Biochemist: The target is the nucleoid-associated protein Rru_A3472: MKNIGQMLKQAQQLQTRMAEVQEELKAMDVSGQSAAGMCVVTLDGKGGVRSIKIDPSLVDPKETEVMEDLIVAAFNDAKAKVDEMVKEKMSELTGGLKLPPGMSLPF

The starting nanobody, numbered sequentially like the target, is: EVQLVESGGGLVQPGGSLRLSCAASGRTDSVLAMGWFRQAPGKGRELVASILLSKDITYYPDSVEGRFTISRDNAKRMVYLQMNSLRAEDTAVYYCAAERITAGLQVEYYWGQGTQVTVSS

Structural biologist: All structures and binding outcomes here are predictions, untested by experiment.

Biochemist: The first step gives the binder proline in place of Val31 and aspartate in place of Gln106. What happens?

Structural biologist: Val31 has no lasting target contact, while Gln106 rests against target Asn76. The pair is predicted to be neutral and is not kept. Proline finds no partner, and aspartate only grazes Asn76.

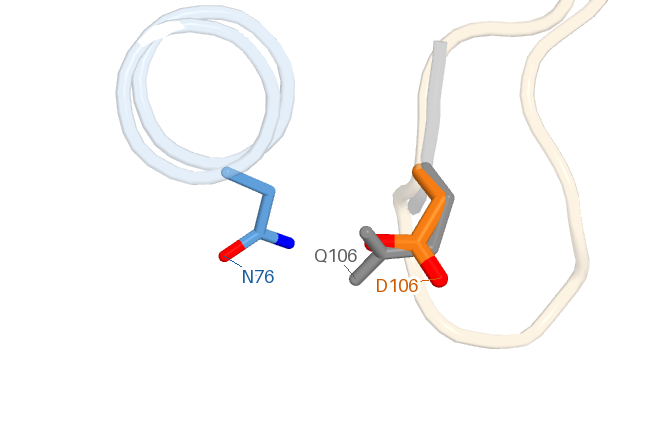
Aspartate (orange) in place of binder Gln106 (gray), with target Asn76 (blue). These views use one predicted model apiece and draw its polar contacts as dashes; the text counts only contacts that most of the models share.

Biochemist: What about aspartate in place of Ser50, glycine in place of Glu99 and histidine in place of Leu105?

Structural biologist: Ser50 and Glu99 hydrogen-bond to the backbone of the target's Ala35–Ala36 loop. Leu105 lies against Asp69 and Val72 on a target helix, its backbone bonded to Asn76. The calculation disfavors the combination. No reliable binding mode emerges, and the blame cannot be divided.

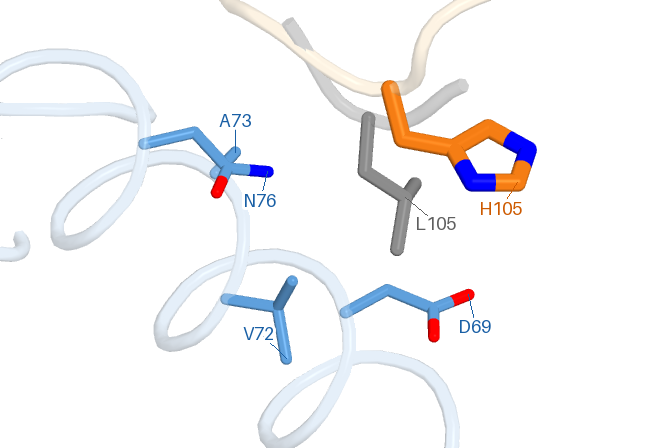
Histidine in place of Leu105, overlaid on the earlier pose beside target Asp69, Val72 and Asn76.

Biochemist: And leucine in place of Ile57?

Structural biologist: Ile57, in CDR2, touches target Met38 and Ser57. Predicted affinity hardly moves, so isoleucine stays. Leucine reaches the same partners, as seems reasonable for an equally hydrophobic isomer.

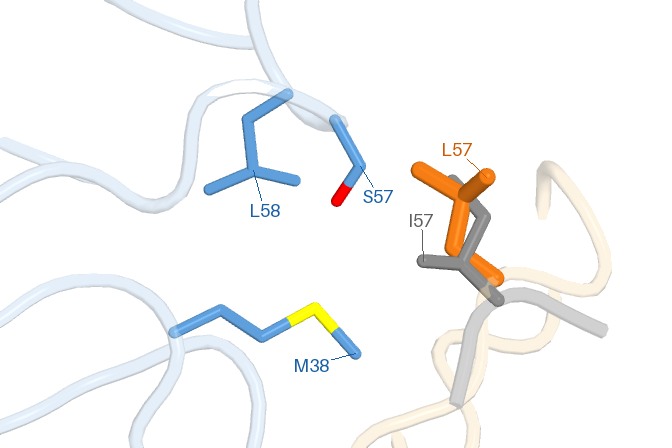
Leucine in place of Ile57, near target Met38, Ser57 and Leu58.

Biochemist: How about glutamine in place of Ile57 with serine in place of Ile101?

Structural biologist: Ile57 covers target Met38 and Ser57, and Ile101 in CDR3 meets target Ala73. The predicted effect is negative. The complex is too uncertain to read, though making two hydrophobic contacts polar is a plausible cost.

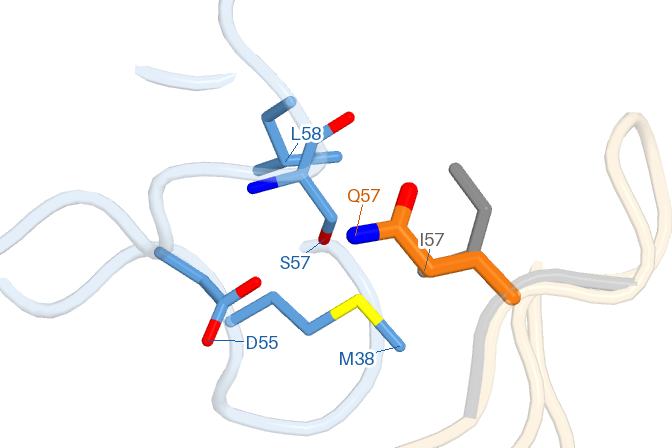
Glutamine in place of Ile57, overlaid on the earlier pose beside target Met38 and Ser57.

Biochemist: Next comes isoleucine in place of Leu52 and tryptophan in place of Leu105.

Structural biologist: Leu52 in CDR2 contacts target Ala35 and Met38, and Leu105 the helix. This step is expected to reduce affinity. The binder cannot be placed reliably; altered branching, the bulky indole or both may spoil the fit.

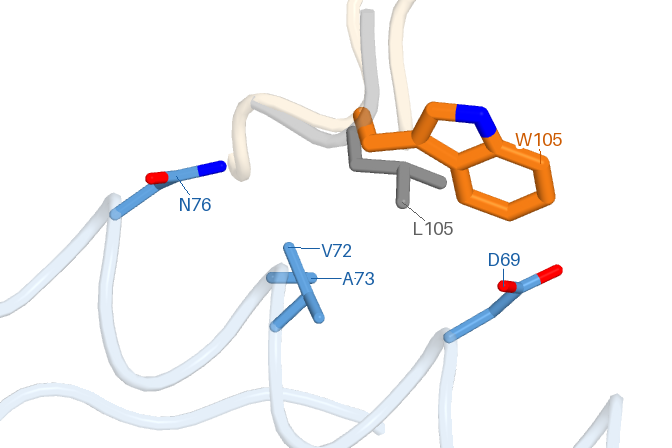
Tryptophan in place of Leu105, overlaid on the earlier pose beside target Asp69, Val72 and Asn76.

Biochemist: What does arginine in place of Leu105 do alone?

Structural biologist: That CDR3 leucine leans on target Asp69 and Val72, and replacing it is predicted to be deleterious. No dependable pose results. Despite the nearby aspartate, this spot seems to prefer leucine's compact hydrocarbon to a long, charged chain.

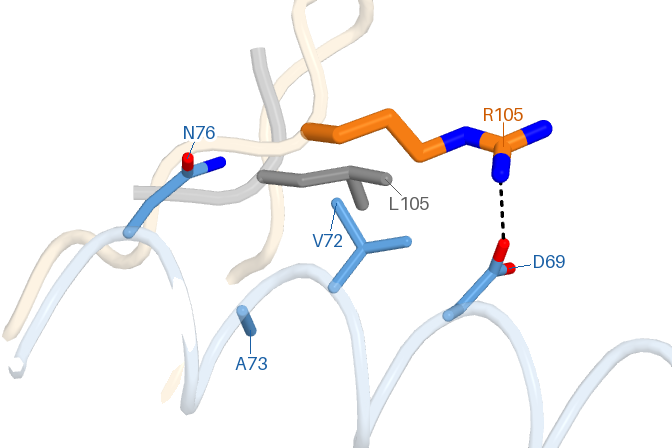
Arginine in place of Leu105, with target Asp69, Val72, Ala73 and Asn76.

Biochemist: And leucine in place of Ala33?

Structural biologist: Ala33, in CDR1, sits against target Ala35 and Ala36. The predicted effect is neutral, leaving the starting sequence as the best design so far. Leucine keeps both contacts, and binder Val107 trades target Asp77 for Ser34. Binder Ser50 loses its hydrogen bond and Ile57 leaves target Met38, so the bulk seems merely to rearrange things.

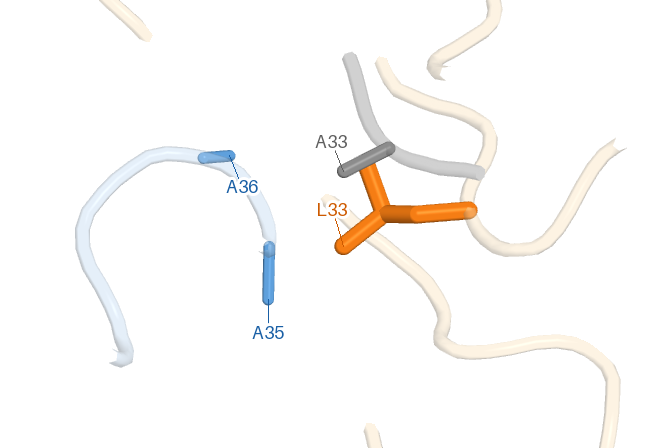
Leucine in place of Ala33, beside target Ala35 and Ala36.

Biochemist: What about alanine in place of the binder's Gly35?

Structural biologist: That CDR1 glycine has no stable contact with the target. The substitution is expected to enhance affinity and is carried forward. Alanine brushes target Ala36, and binder Val107 gains target Ser34. The methyl may fill a small gap or steady the backbone.

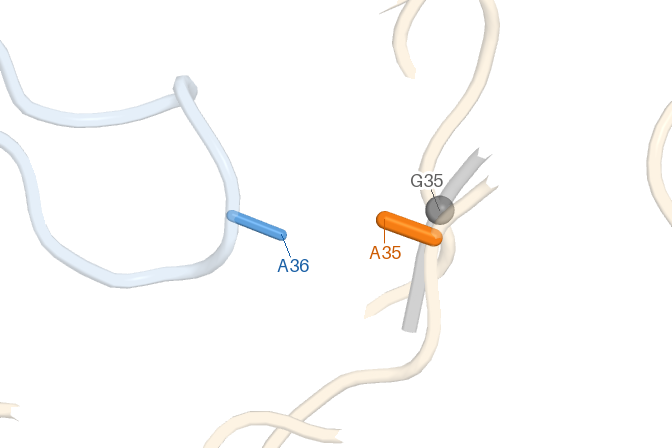
Alanine in place of binder Gly35, with target Ala36.

Biochemist: On that design, how does tyrosine in place of Gln106 fare?

Structural biologist: Gln106 lies against target Asn76. The calculation shows no preference, so glutamine remains. The ring meets the same asparagine and adds no partner.

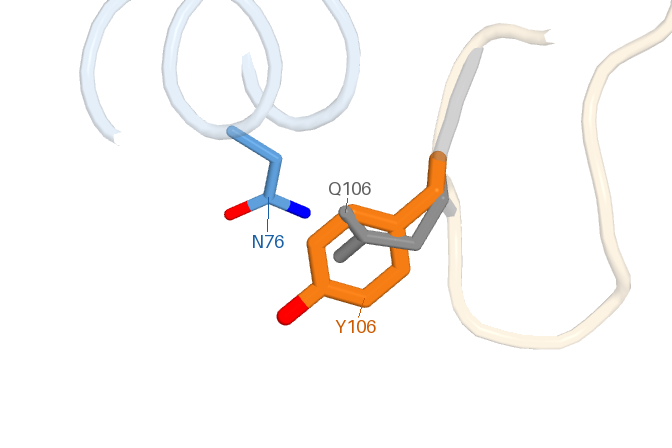
Tyrosine in place of Gln106, beside target Asn76.

Biochemist: Now take proline in place of Ser50, tryptophan in place of Ile57 and valine in place of Leu105.

Structural biologist: These contact, respectively, the target's Ala36, its Met38 and Ser57, and its helix. The predicted effect is strongly negative, with no trustworthy pose. Proline removes a hydrogen-bonding hydroxyl, tryptophan adds bulk and valine shortens the reach; any could contribute.

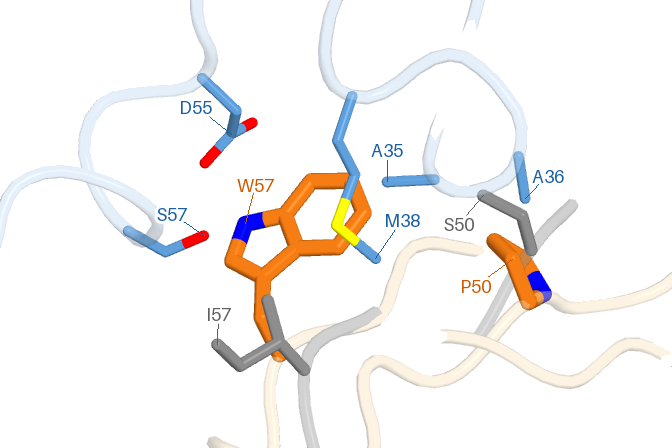
Tryptophan in place of Ile57 and proline in place of Ser50, near target Ala36, Met38 and Ser57.

Biochemist: And arginine in place of Ser50 by itself?

Structural biologist: Ser50, in CDR2, touches target Ala36 and bonds to its backbone. Arginine is disfavored by the calculation. It keeps those interactions and reaches target Met38, while binder Tyr59 loses Met38 and binder Leu32 gains target Leu70. Crowding is possible, but the contacts give no clear explanation.

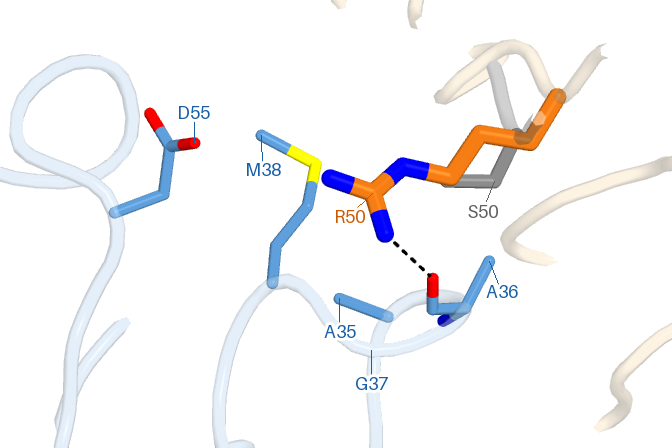
Arginine in place of Ser50, near target Ala36, Gly37 and Met38.

Biochemist: What follows from valine in place of Leu32 and valine in place of Tyr59?

Structural biologist: Leu32 skims target Ala35 and Leu70, and Tyr59 rests on target Met38. Expected affinity is about the same, so neither is kept. Val32 has no steady contact, while Val59 retains Met38. Gains elsewhere, including binder Leu52 on target Leu70 and binder Lys55 on target Val66, may offset losses such as Ser50's hold on the target loop.

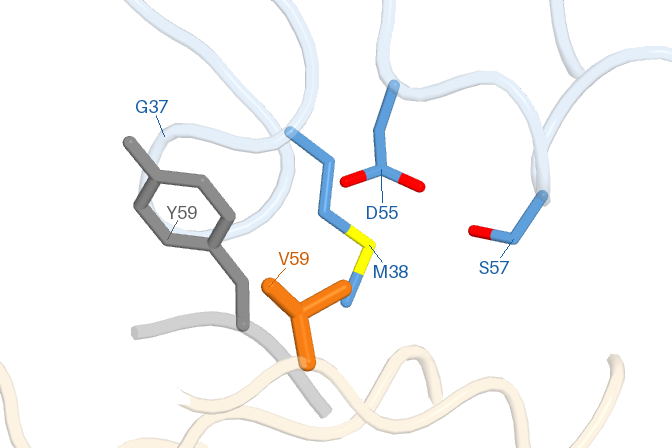
Valine in place of Tyr59, near target Gly37, Met38 and Asp55.

Biochemist: How about leucine in place of Tyr59 and leucine in place of Tyr109?

Structural biologist: Tyr59 contacts target Met38, and Tyr109 in CDR3 hydrogen-bonds to target Gln33. The pair is predicted to be beneficial and joins the best design so far. Leu59 keeps Met38, Leu109 has no steady partner, and binder Glu99 takes over the bond to Gln33. That may anchor Glu99 better, though neither substitution can be credited separately.

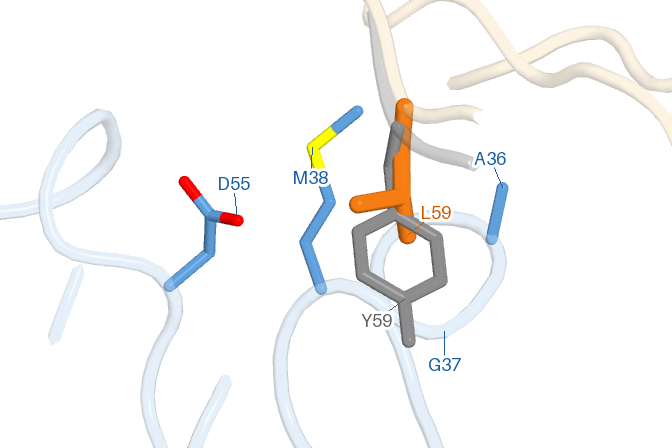
Leucine in place of Tyr59, near target Gly37, Met38 and Asp55.

Biochemist: Then asparagine in place of Leu32?

Structural biologist: In this design Leu32 lies against target Ala35. The predicted effect is negligible, and leucine stays. Asparagine only skims target Ala35 and Leu70, and binder Val107 loses target Ser34, suggesting that these contacts count for little.

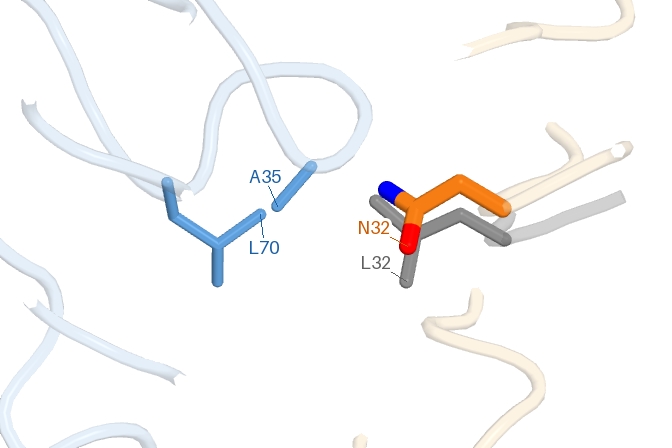
Asparagine in place of Leu32, with target Ala35 and Leu70.

Biochemist: What about valine in place of Met34, arginine in place of Gly104 and tyrosine in place of Gln106?

Structural biologist: Met34 has no regular target contact; Gly104 grazes target Asn76, and Gln106 rests on it. The calculation favors this step, and all three carry forward. Val34 lightly touches target Ala36, while Arg104 and Tyr106 meet Asn76 much as before, so the contacts hardly explain the gain. Tyrosine alone is predicted to be neutral in an earlier design, which points tentatively to the other two or the combination.

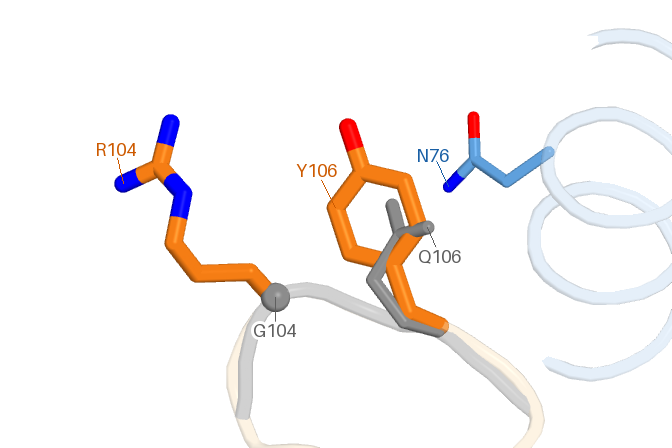
Tyrosine in place of Gln106 and arginine in place of Gly104, beside target Asn76.

Biochemist: And asparagine in place of Leu105?

Structural biologist: Leu105 now spans target Asp69, Val72 and Ala73. The substitution is expected to reduce affinity sharply. Asparagine preserves the backbone bond to target Asn76 but packs only against Val72. Since the two side chains are similar in size, lost hydrophobic coverage is the likely cause.

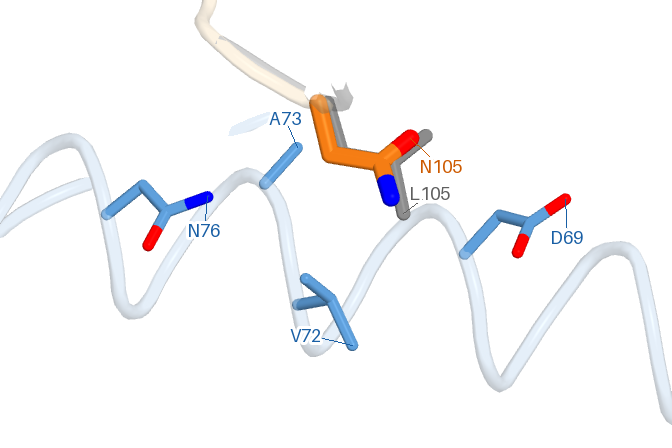
Asparagine in place of Leu105, with target Asp69, Val72, Ala73 and Asn76.

Biochemist: Next is histidine in place of Leu32, leucine in place of Val34 and glycine in place of Leu109.

Structural biologist: All three touch the target only lightly: Leu32 at Ala35 and Leu70, Val34 at Ala36, and Leu109 at Gln33. Together the substitutions are predicted to be deleterious. His32 grazes only Ala35, Leu34 loses contact, and binder Ala33 slips off target Ala35. Gly109 gains a backbone hydrogen bond with target Met103, perhaps outweighed by looser CDR1 packing or a floppier CDR3.

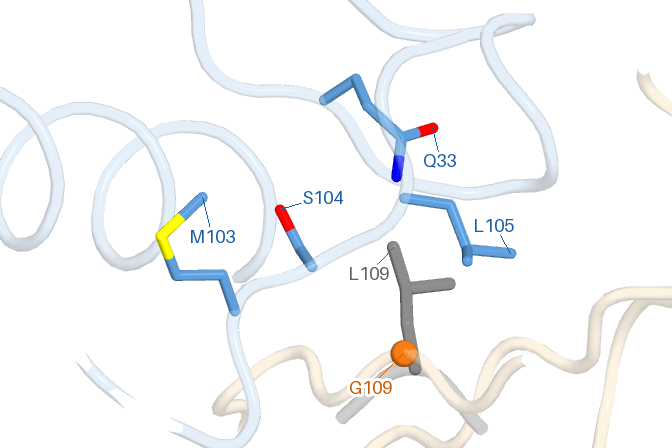
Glycine in place of binder Leu109, with the target's Gln33, Met103, Ser104 and Leu105.

Biochemist: What does isoleucine in place of Ser30 do?

Structural biologist: Ser30, in CDR1, makes no persistent target contact. No change in affinity is expected, and serine is retained. Isoleucine finds no partner either, presumably because the position lies outside the interface.

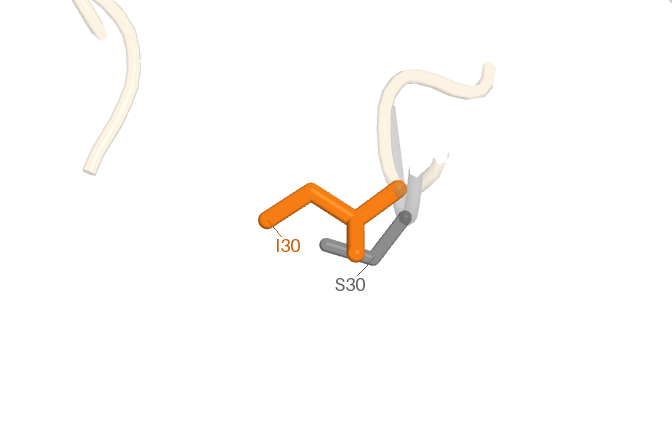
Isoleucine in place of Ser30, with no target residue close enough to show.

Biochemist: And proline in place of Ala33 with histidine in place of Tyr106?

Structural biologist: Ala33 nestles against target Ala35 and Ala36, and Tyr106 against target Asn76. The calculation strongly disfavors the pair. His106 keeps Asn76, but Pro33 holds only Ala35. Binder Ser50 loses target Ala36 altogether, and binder Glu99 its bond to target Gln33. Proline may distort the surface receiving the target loop, although histidine's share is not isolated.

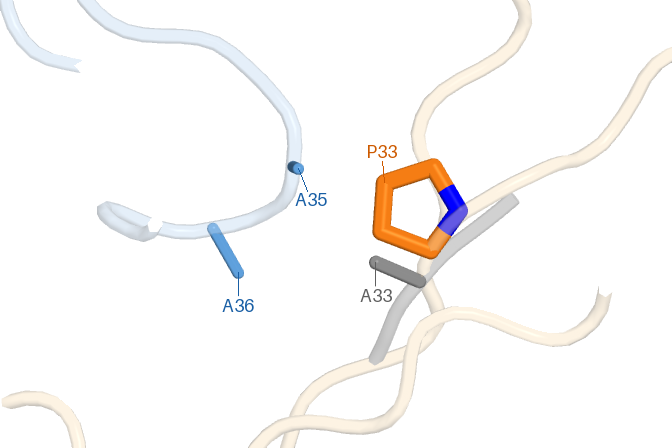
Proline in place of Ala33, beside target Ala35 and Ala36.

Biochemist: Which design comes out best overall?

Structural biologist: The one with valine in place of Met34, alanine in place of Gly35, leucine in place of both Tyr59 and Tyr109, arginine in place of Gly104 and tyrosine in place of Gln106. The calculation favors it greatly over the start, with moderate confidence in its interface.

Its sequence is: EVQLVESGGGLVQPGGSLRLSCAASGRTDSVLAVAWFRQAPGKGRELVASILLSKDITLYPDSVEGRFTISRDNAKRMVYLQMNSLRAEDTAVYYCAAERITARLYVELYWGQGTQVTVSS

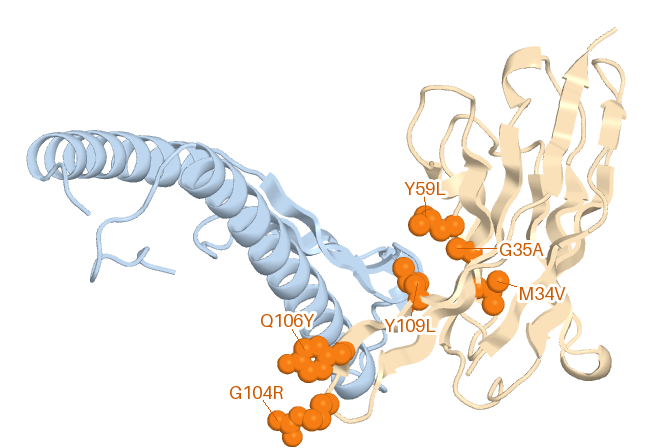
The final complex, with the target pale blue, the binder pale orange and side chains that differ from the start as orange spheres.

Biochemist: So what does this target want from a binder?

Structural biologist: The predictions favor holding two patches. At the target's Ala35–Met38 loop, they favor small binder residues, Ala33, Ala35 and Ser50, with Ser50 and Glu99 hydrogen-bonding to the loop's backbone. The binder's aliphatic Leu52, Ile57 and Leu59 surround target Met38, while its Lys55 pairs with target Asp60 and Glu63.

Along the target's Asp69–Asp77 helix, they favor hydrophobic contact from binder Ile101, Val107 and especially Leu105, while binder position 106 is more tolerant. They argue against polar or charged replacements for Leu105 and arginine at binder position 50. Less certainly, since these come with other substitutions, they also discourage proline at binder positions 33 and 50 and polar side chains at 57 and 101.